The target was a uracil-DNA glycosylase-like domain-containing protein from Bacillaceae, possibly a single domain of it: MTTSESNSLPFEVNDGFKSAFEPGFYDQILTHDLFEKQVMPFEIKTSIHNCFACDNKKFIKPLELGNFDASVMVIGEVPSDVDFKTPEGQLLVKTLTWANYSLEDVYFTSLCKCETTATPERCYTHLLSEILCVRPAIIISLGYDVGKLFDPNINMAGYTTNLLDKFEMITTYRTIFTMTDKNLYEEYCNHIMFAKHKVDNKLQGVHD

The starting design was a 65-residue, four-helix minibinder: MLSLFKKLSEEKLAELFVGFIERAEKAGGKDKKTLLVLKILAIFIMGEYPDSELSKYAKEWAKNN

Backbone model:
């Protein structure tokens, strides 16, 4: 039995297909300020807390959120990457403090809202909502899984890219891997300092 | 915008996604706002319907754009 995967799509695109939406509907979407804050912090917290996207919903950890007006967003792969009670989260905070970040100006979150990476896709909408609410000047991604959501071609740490053509992002290592590898730790520190330089330049440019 | 996308069925999201792709193609890839909406919509689709054929389609589009 032979099946064409393109013919199995949930919709059929053929010569006679026309969108059910009026042309003005597309223009209405396009007139929205895509980066205007339209999601309140309470709504984000509630959505994550009440999430039922995975079969193992009882183990969704509460997100410990920082400043929703922060200029810097740090995105770990899992909650423990950005949890100030873990060794890796403590190292993250020490490195940011060493690089002269104001922690009040950093929003901490993770790709997965539970301590697993098995189905990160199920958390994408949560993360997207956080990014669009916080609208950071710069994003620091801890690990490739976060970076690859937005740029699938990322294959090394230290790369910068523009998420949604708006938010500059630098991908570095998950902090936990730098705790046992001095070379990765040095590179990670350099990436954190580089990101600090970039956010400082952006904040200076905002005054232009 | 995300609240609007949340109200749409998977079928309506597919129609919306294809409709924006057609608009982007008509503009020869020069309509940056349409492309940005498509990137947001692709991520939303991958998050809401991660096991679907629509999600596979959106993921492939994102890789090429």

The site was largely hydrophobic. Binder helix 2 lay against target Phe21, Phe25, Tyr26, Ile29 and Leu30, while helix 3 ran from target Leu30 and Leu34 past Leu164 to Tyr124. Each candidate carried one or two mutations to the incumbent, the best design so far, and was compared with it. All structures and changes in binding came from computation, not experiment.

## Candidate 1: L16V and I40T

Binder Leu16 nestled among target Phe21, Phe25, Tyr26 and Ile29, and binder Ile40 met target Leu164. With L16V and I40T, the candidate ranked lower. It could not be placed reliably; both mutations plausibly removed useful hydrophobic surface, but their effects were inseparable.

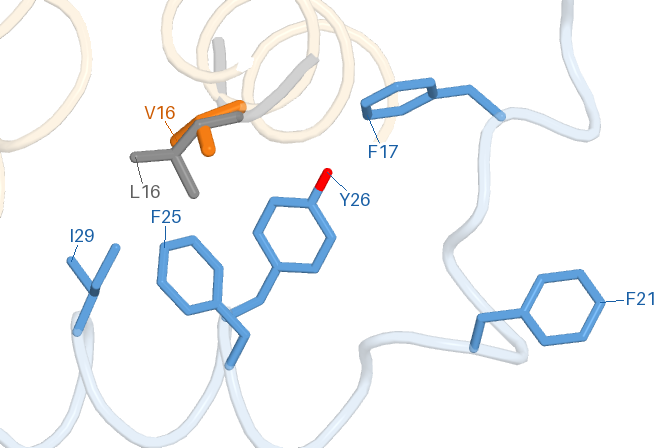
L16V, with the old side chain gray, the new one orange, and target residues including Phe21, Phe25 and Tyr26 blue. Here and below, any dashes link polar atoms that lie close in one sampled model; the description keeps to bonds found in a majority of the models.

## Candidate 2: L36Q

L36Q put an amide in helix 3, where leucine had touched target Leu34 and Leu164. It was predicted to boost binding and became the incumbent. The glutamine contacted target Leu34, Phe35 and Asp165 and hydrogen-bonded to the backbone of Leu164 and Asp165, while binder Lys39 gained packing against that aspartate. Satisfying the loop's polar backbone while still packing probably helped.

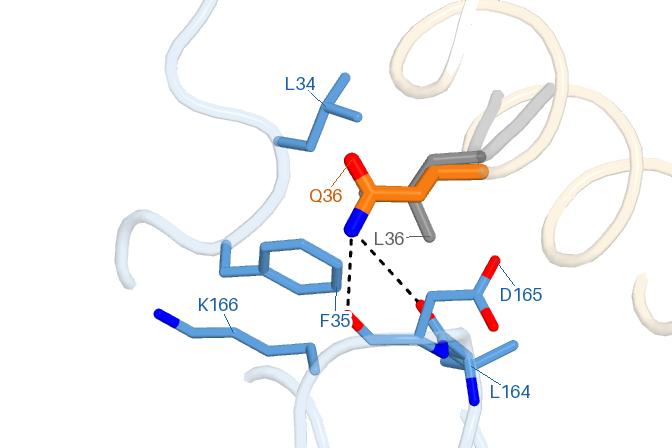
L36Q beside target Leu34, Phe35, Leu164 and Asp165.

## Candidate 3: I21T and D51W

I21T changed a helix 2 residue without persistent target contact, and D51W replaced a loop aspartate salt-bridged to target Arg122. The pair underperformed severely in silico and gave no dependable pose. Loss of the charge pair or disturbed packing within the binder could have been responsible.

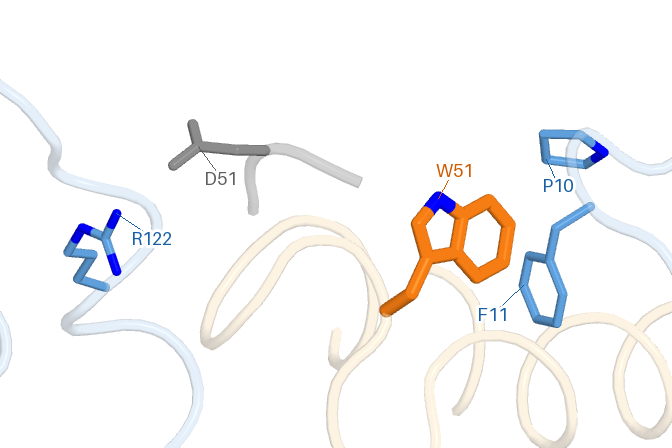
D51W, overlaid on the earlier pose, near target Pro10, Phe11 and Arg122.

## Candidate 4: M46R

Binder Met46, in helix 3, rested on target Tyr124. M46R left the ranking essentially unchanged and was not kept. Arginine met the same ring, its long aliphatic stem apparently standing in for methionine.

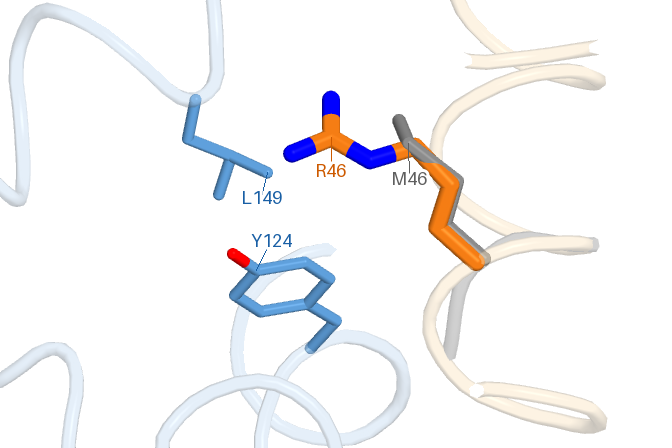
M46R near target Tyr124 and Leu149.

## Candidate 5: T34W

T34W enlarged a helix 3 residue that grazed target Leu30. The candidate ranked level with the incumbent, which stayed. Tryptophan packed against that leucine, but binder Val37 lost contact with it and binder Gln36 lost its bond to target Leu164, so gains and losses may have cancelled.

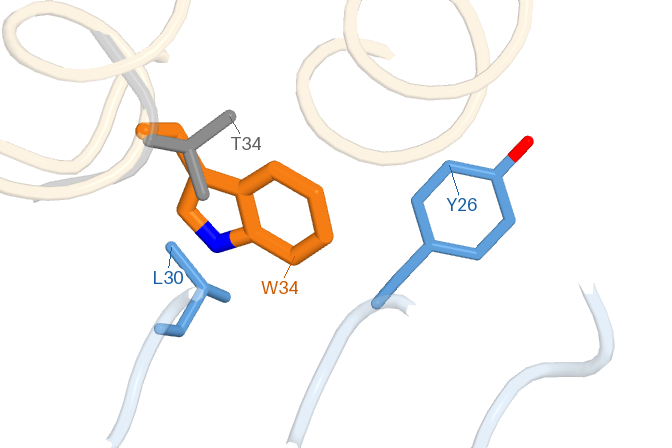
T34W beside target Tyr26 and Leu30.

## Candidate 6: E15N

Binder Glu15, in helix 2, lay against target Phe17 and Phe21. E15N made little predicted difference and was set aside. The shorter asparagine reached only Phe17, suggesting that neither the charge nor the extra reach was essential.

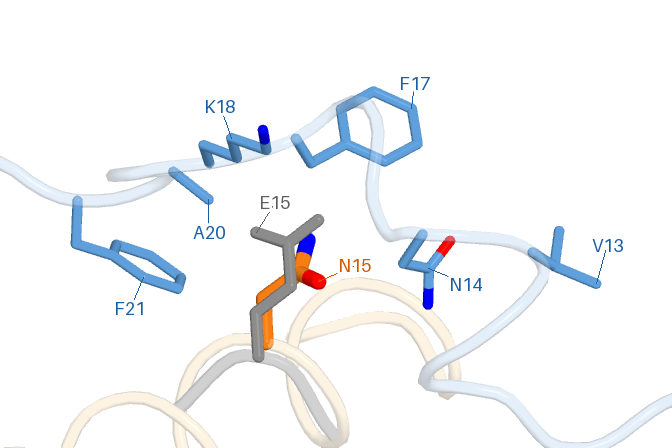
E15N near target Phe17, Ala20 and Phe21.

## Candidate 7: F20I and W61T

F20I removed a helix 2 ring touching target Tyr26, Ile29 and Leu30; W61T replaced a helix 4 residue with no lasting target contact. Together they were predicted to diminish binding. Isoleucine missed target Ile29, and binder Arg23 lost its salt bridge to target Asp27. Poorer coverage of the patch was one possible cause, though losing the tryptophan might also have loosened the binder's fold.

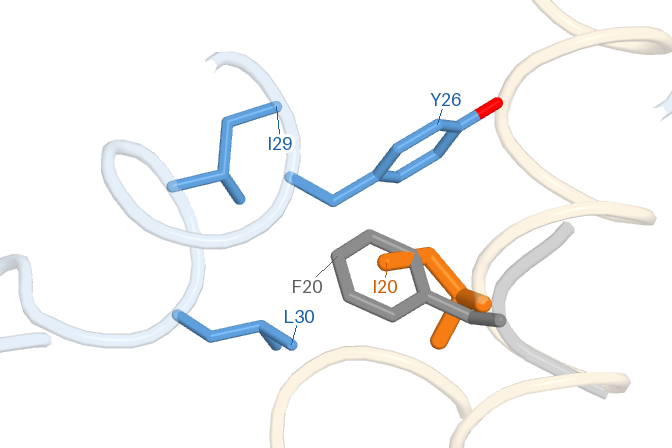
F20I against target Tyr26, Ile29 and Leu30.

## Candidate 8: Q36K

Q36K placed a positive charge where glutamine bonded to the backbone of target Leu164 and Asp165. It ranked lower. Lysine packed in the same area without those hydrogen bonds, and binder Lys39 lost its salt bridge to target Asp165. A charge near the aspartate seemed a poor substitute for the amide.

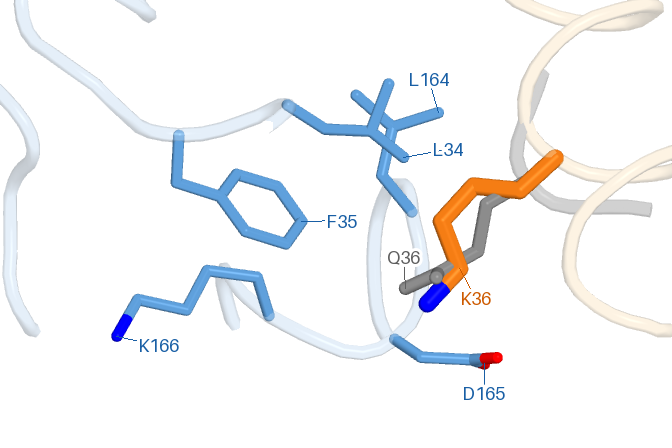
Q36K among target Leu34, Phe35, Leu164 and Asp165.

## Candidate 9: Q36Y

Q36Y exchanged the same backbone-bonding glutamine for a polar aromatic residue. The two performed comparably in silico, and glutamine remained. Tyrosine hydrogen-bonded to target Asp33 and contacted target Leu34, Leu164, Lys166 and Phe167, which perhaps compensated for the lost bonds.

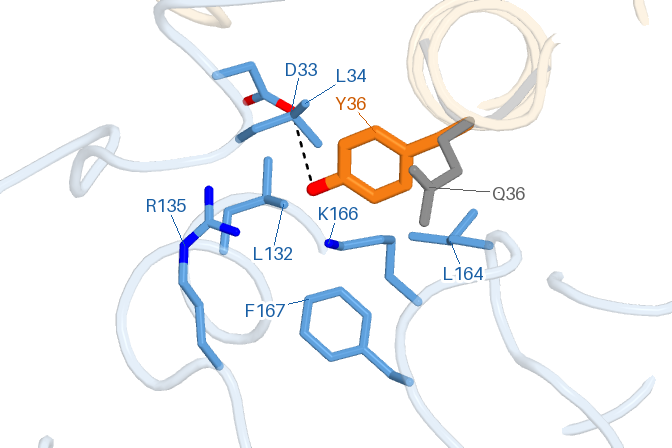
Q36Y among target Asp33, Leu34, Leu164, Lys166 and Phe167.

## Candidate 10: V37L

Binder Val37, in helix 3, touched target Leu30 and Leu34. V37L outperformed the incumbent in silico and was carried forward with L36Q. Leucine kept both contacts and reached target Ile29, probably filling the hydrophobic patch more fully. Elsewhere, the backbone of binder Glu15 bonded to target Tyr26, while binder Gln36 gave up its bond to target Leu164.

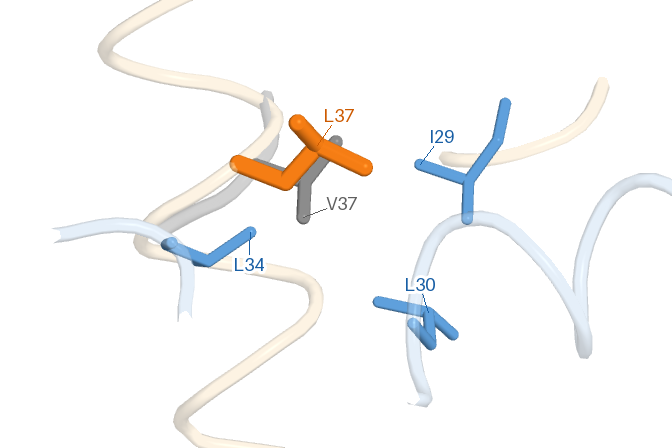
V37L against target Ile29, Leu30 and Leu34.

## Candidate 11: L2T and A62F

L2T altered a helix 1 leucine resting on target Leu132, and A62F a helix 4 alanine that brushed target Pro152. The combination ranked lower. Threonine only skimmed target Leu128 and Leu132, whereas phenylalanine packed against target Phe150 and Pro152. Binder Glu48 also lost its hydrogen bond to target Thr125. The losses may have outweighed the ring's new contacts, but neither mutation was tested alone.

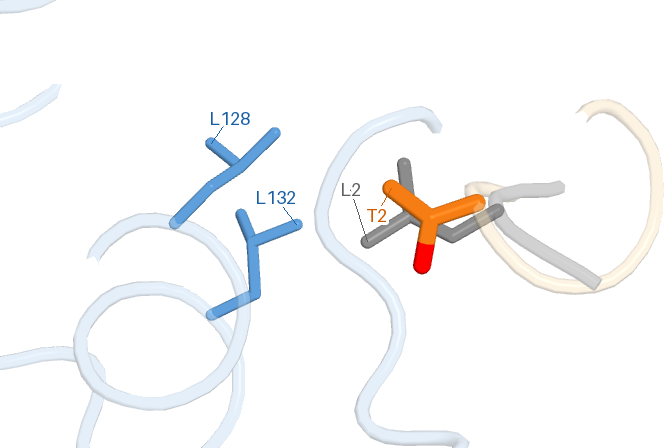
L2T near target Leu128 and Leu132, with the old binder overlaid on the new pose.

## Candidate 12: Q36S

Binder Gln36 now touched target Phe35 and Asp165, bonding to the latter's backbone. Q36S was predicted to diminish binding. Serine bonded to the backbone of target Leu164 but reached neither former partner, and binder Lys39 lost its salt bridge. A hydrogen bond without sufficient side-chain length appeared inadequate here.

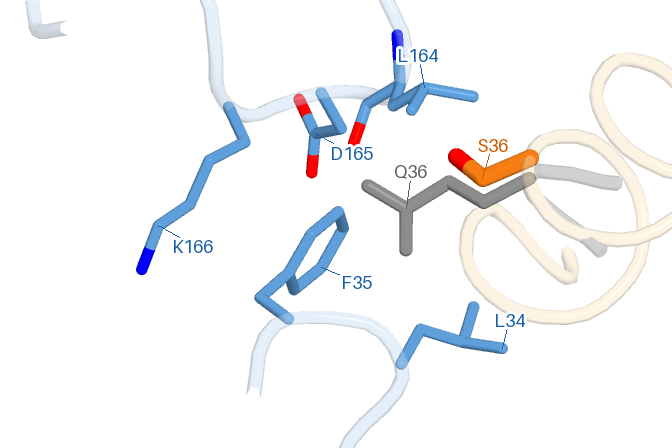
Q36S beside target Phe35, Leu164 and Asp165.

## Candidate 13: M46R

M46R again replaced the methionine on target Tyr124, now in the design carrying V37L. The ranking hardly moved, and the incumbent stood. Arginine preserved the contact, with no evident benefit from its charge.

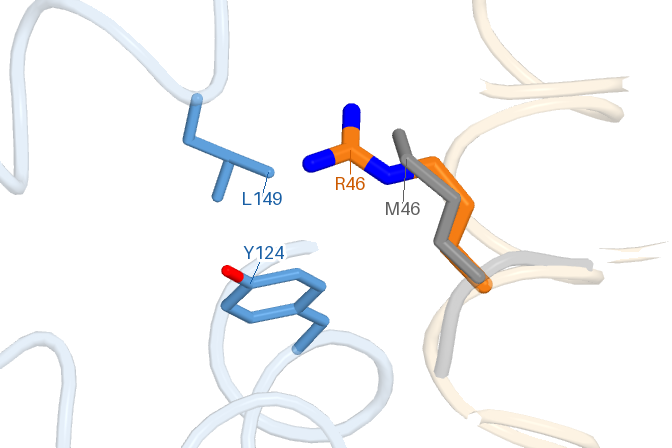
M46R alongside target Tyr124 and Leu149.

## Candidate 14: V18A

V18A trimmed a helix 2 valine in marginal contact with target Leu9. Predicted binding was similar, and the mutation was dropped. Alanine made no consistent contact, and binder Ile43 lost its packing against target Leu128; neither loss seemed costly.

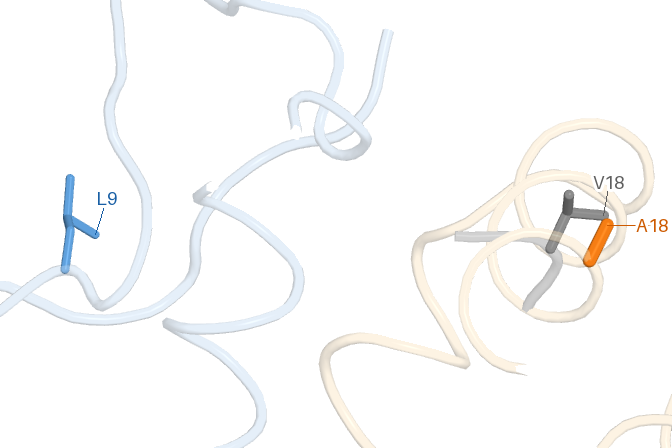
V18A near target Leu9.

## Candidate 15: K33R

K33R conserved the charge of a helix 3 lysine that bonded to the backbone of target Leu30 and His32 and lay against target Leu30 and Leu34. The candidate ranked far lower. Arginine retained only the Leu30 interactions, and binder Leu8 and Glu15 also lost contacts. Lysine's compact ammonium group probably fitted between backbone carbonyls at the end of this target helix in a way the broad, flat guanidinium could not.

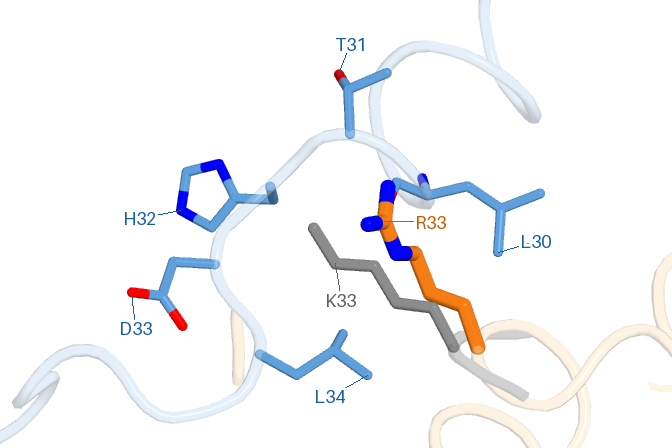
K33R beside target Leu30, His32 and Leu34.

## Candidate 16: E53D

E53D shortened a helix 4 glutamate that just reached target Ser8. It was roughly neutral in silico and was not adopted. Aspartate lightly touched target Pro10 and Phe11, consistent with a peripheral position.

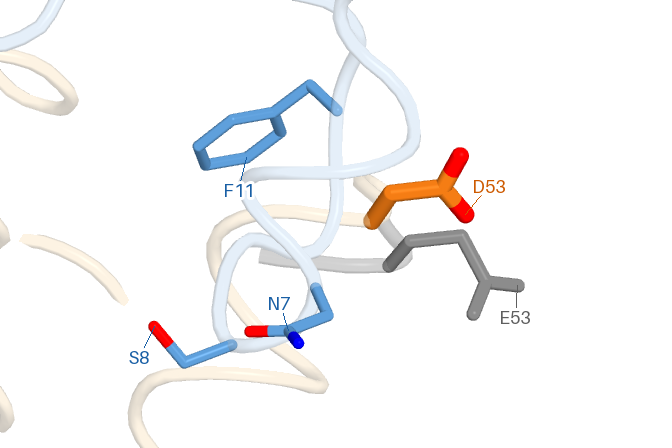
E53D near target Asn7, Ser8 and Phe11.

## Candidate 17: L2F and I40S

L2F enlarged the leucine on target Leu132, while I40S put a small polar residue where isoleucine met target Phe35 and Leu164. The pair was predicted to diminish binding sharply, and no reliable complex emerged. As in candidate 1, a polar replacement for binder Ile40 was a plausible cause, although crowding by the new phenylalanine could not be excluded.

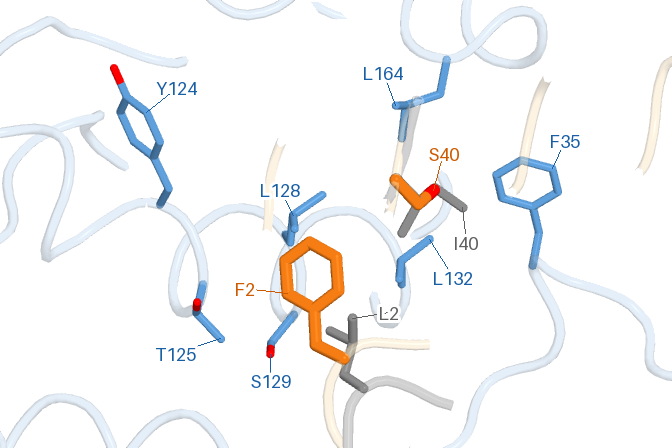
I40S and L2F, overlaid on the earlier pose, near target Phe35, Leu128, Leu132 and Leu164.

## Candidate 18: M46R and A62Y

M46R, at the contact with target Tyr124, was combined with A62Y, where alanine scarcely reached target Pro152. This candidate ranked higher and became the incumbent. Arginine kept the existing contact, while the new tyrosine packed against target Phe150 and Pro152 and hydrogen-bonded to the Phe150 backbone. Because M46R alone had been neutral in the same background, the gain probably came from A62Y, whose ring and hydroxyl could span the gap.

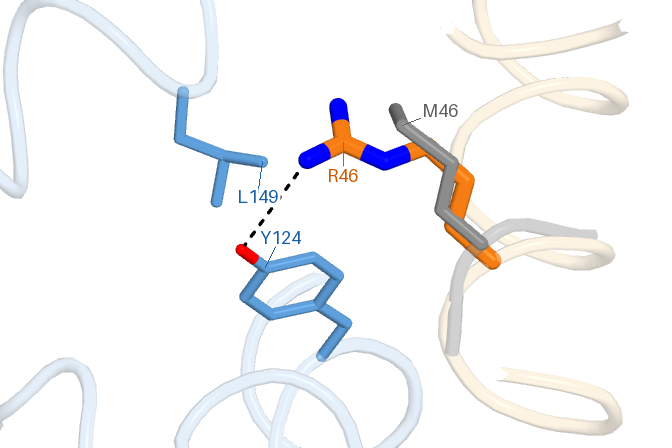
M46R next to target Tyr124 and Leu149.

## The resulting design

The best design carried L36Q, V37L, M46R and A62Y: MLSLFKKLSEEKLAELFVGFIERAEKAGGKDKKTLQLLKILAIFIRGEYPDSELSKYAKEWYKNN

It ranked far higher than the starting design, and its interface was predicted with confidence.

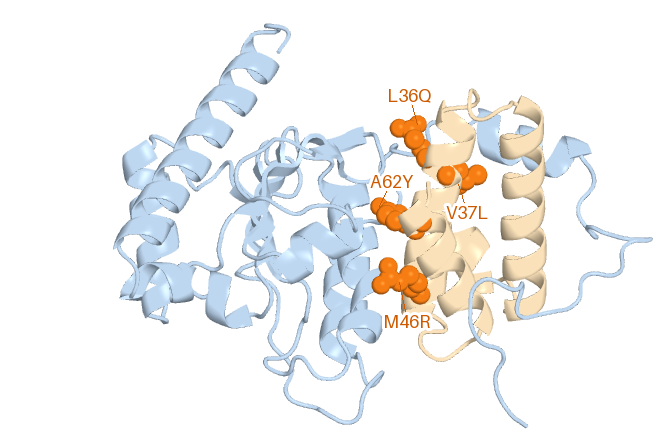
The whole complex, with the target pale blue, the binder pale orange and the mutated side chains as orange spheres.

The predictions favored a hydrophobic center bordered by hydrogen bonds to the target's backbone. Binder Leu16, Phe20 and Leu37 covered the patch from target Phe21 to Leu34, with leucine preferred to valine at position 37, while binder Leu2 and Ile40 covered target Leu128, Leu132 and Leu164. Candidates with smaller or more polar residues at binder positions 2, 16, 20 or 40 ranked lower, though always with a second mutation present. The same caution applied to replacing binder Asp51, the partner of target Arg122. Binder positions 15, 18, 34, 46 and 53 tolerated the substitutions tried.

At the border, the predictions favored lysine at binder position 33, probably tyrosine at 62, and a long, uncharged, hydrogen-bonding side chain at 36, either glutamine or tyrosine. They argued against leucine, lysine or serine at 36, and strongly against arginine at 33, where conserving the charge was not enough.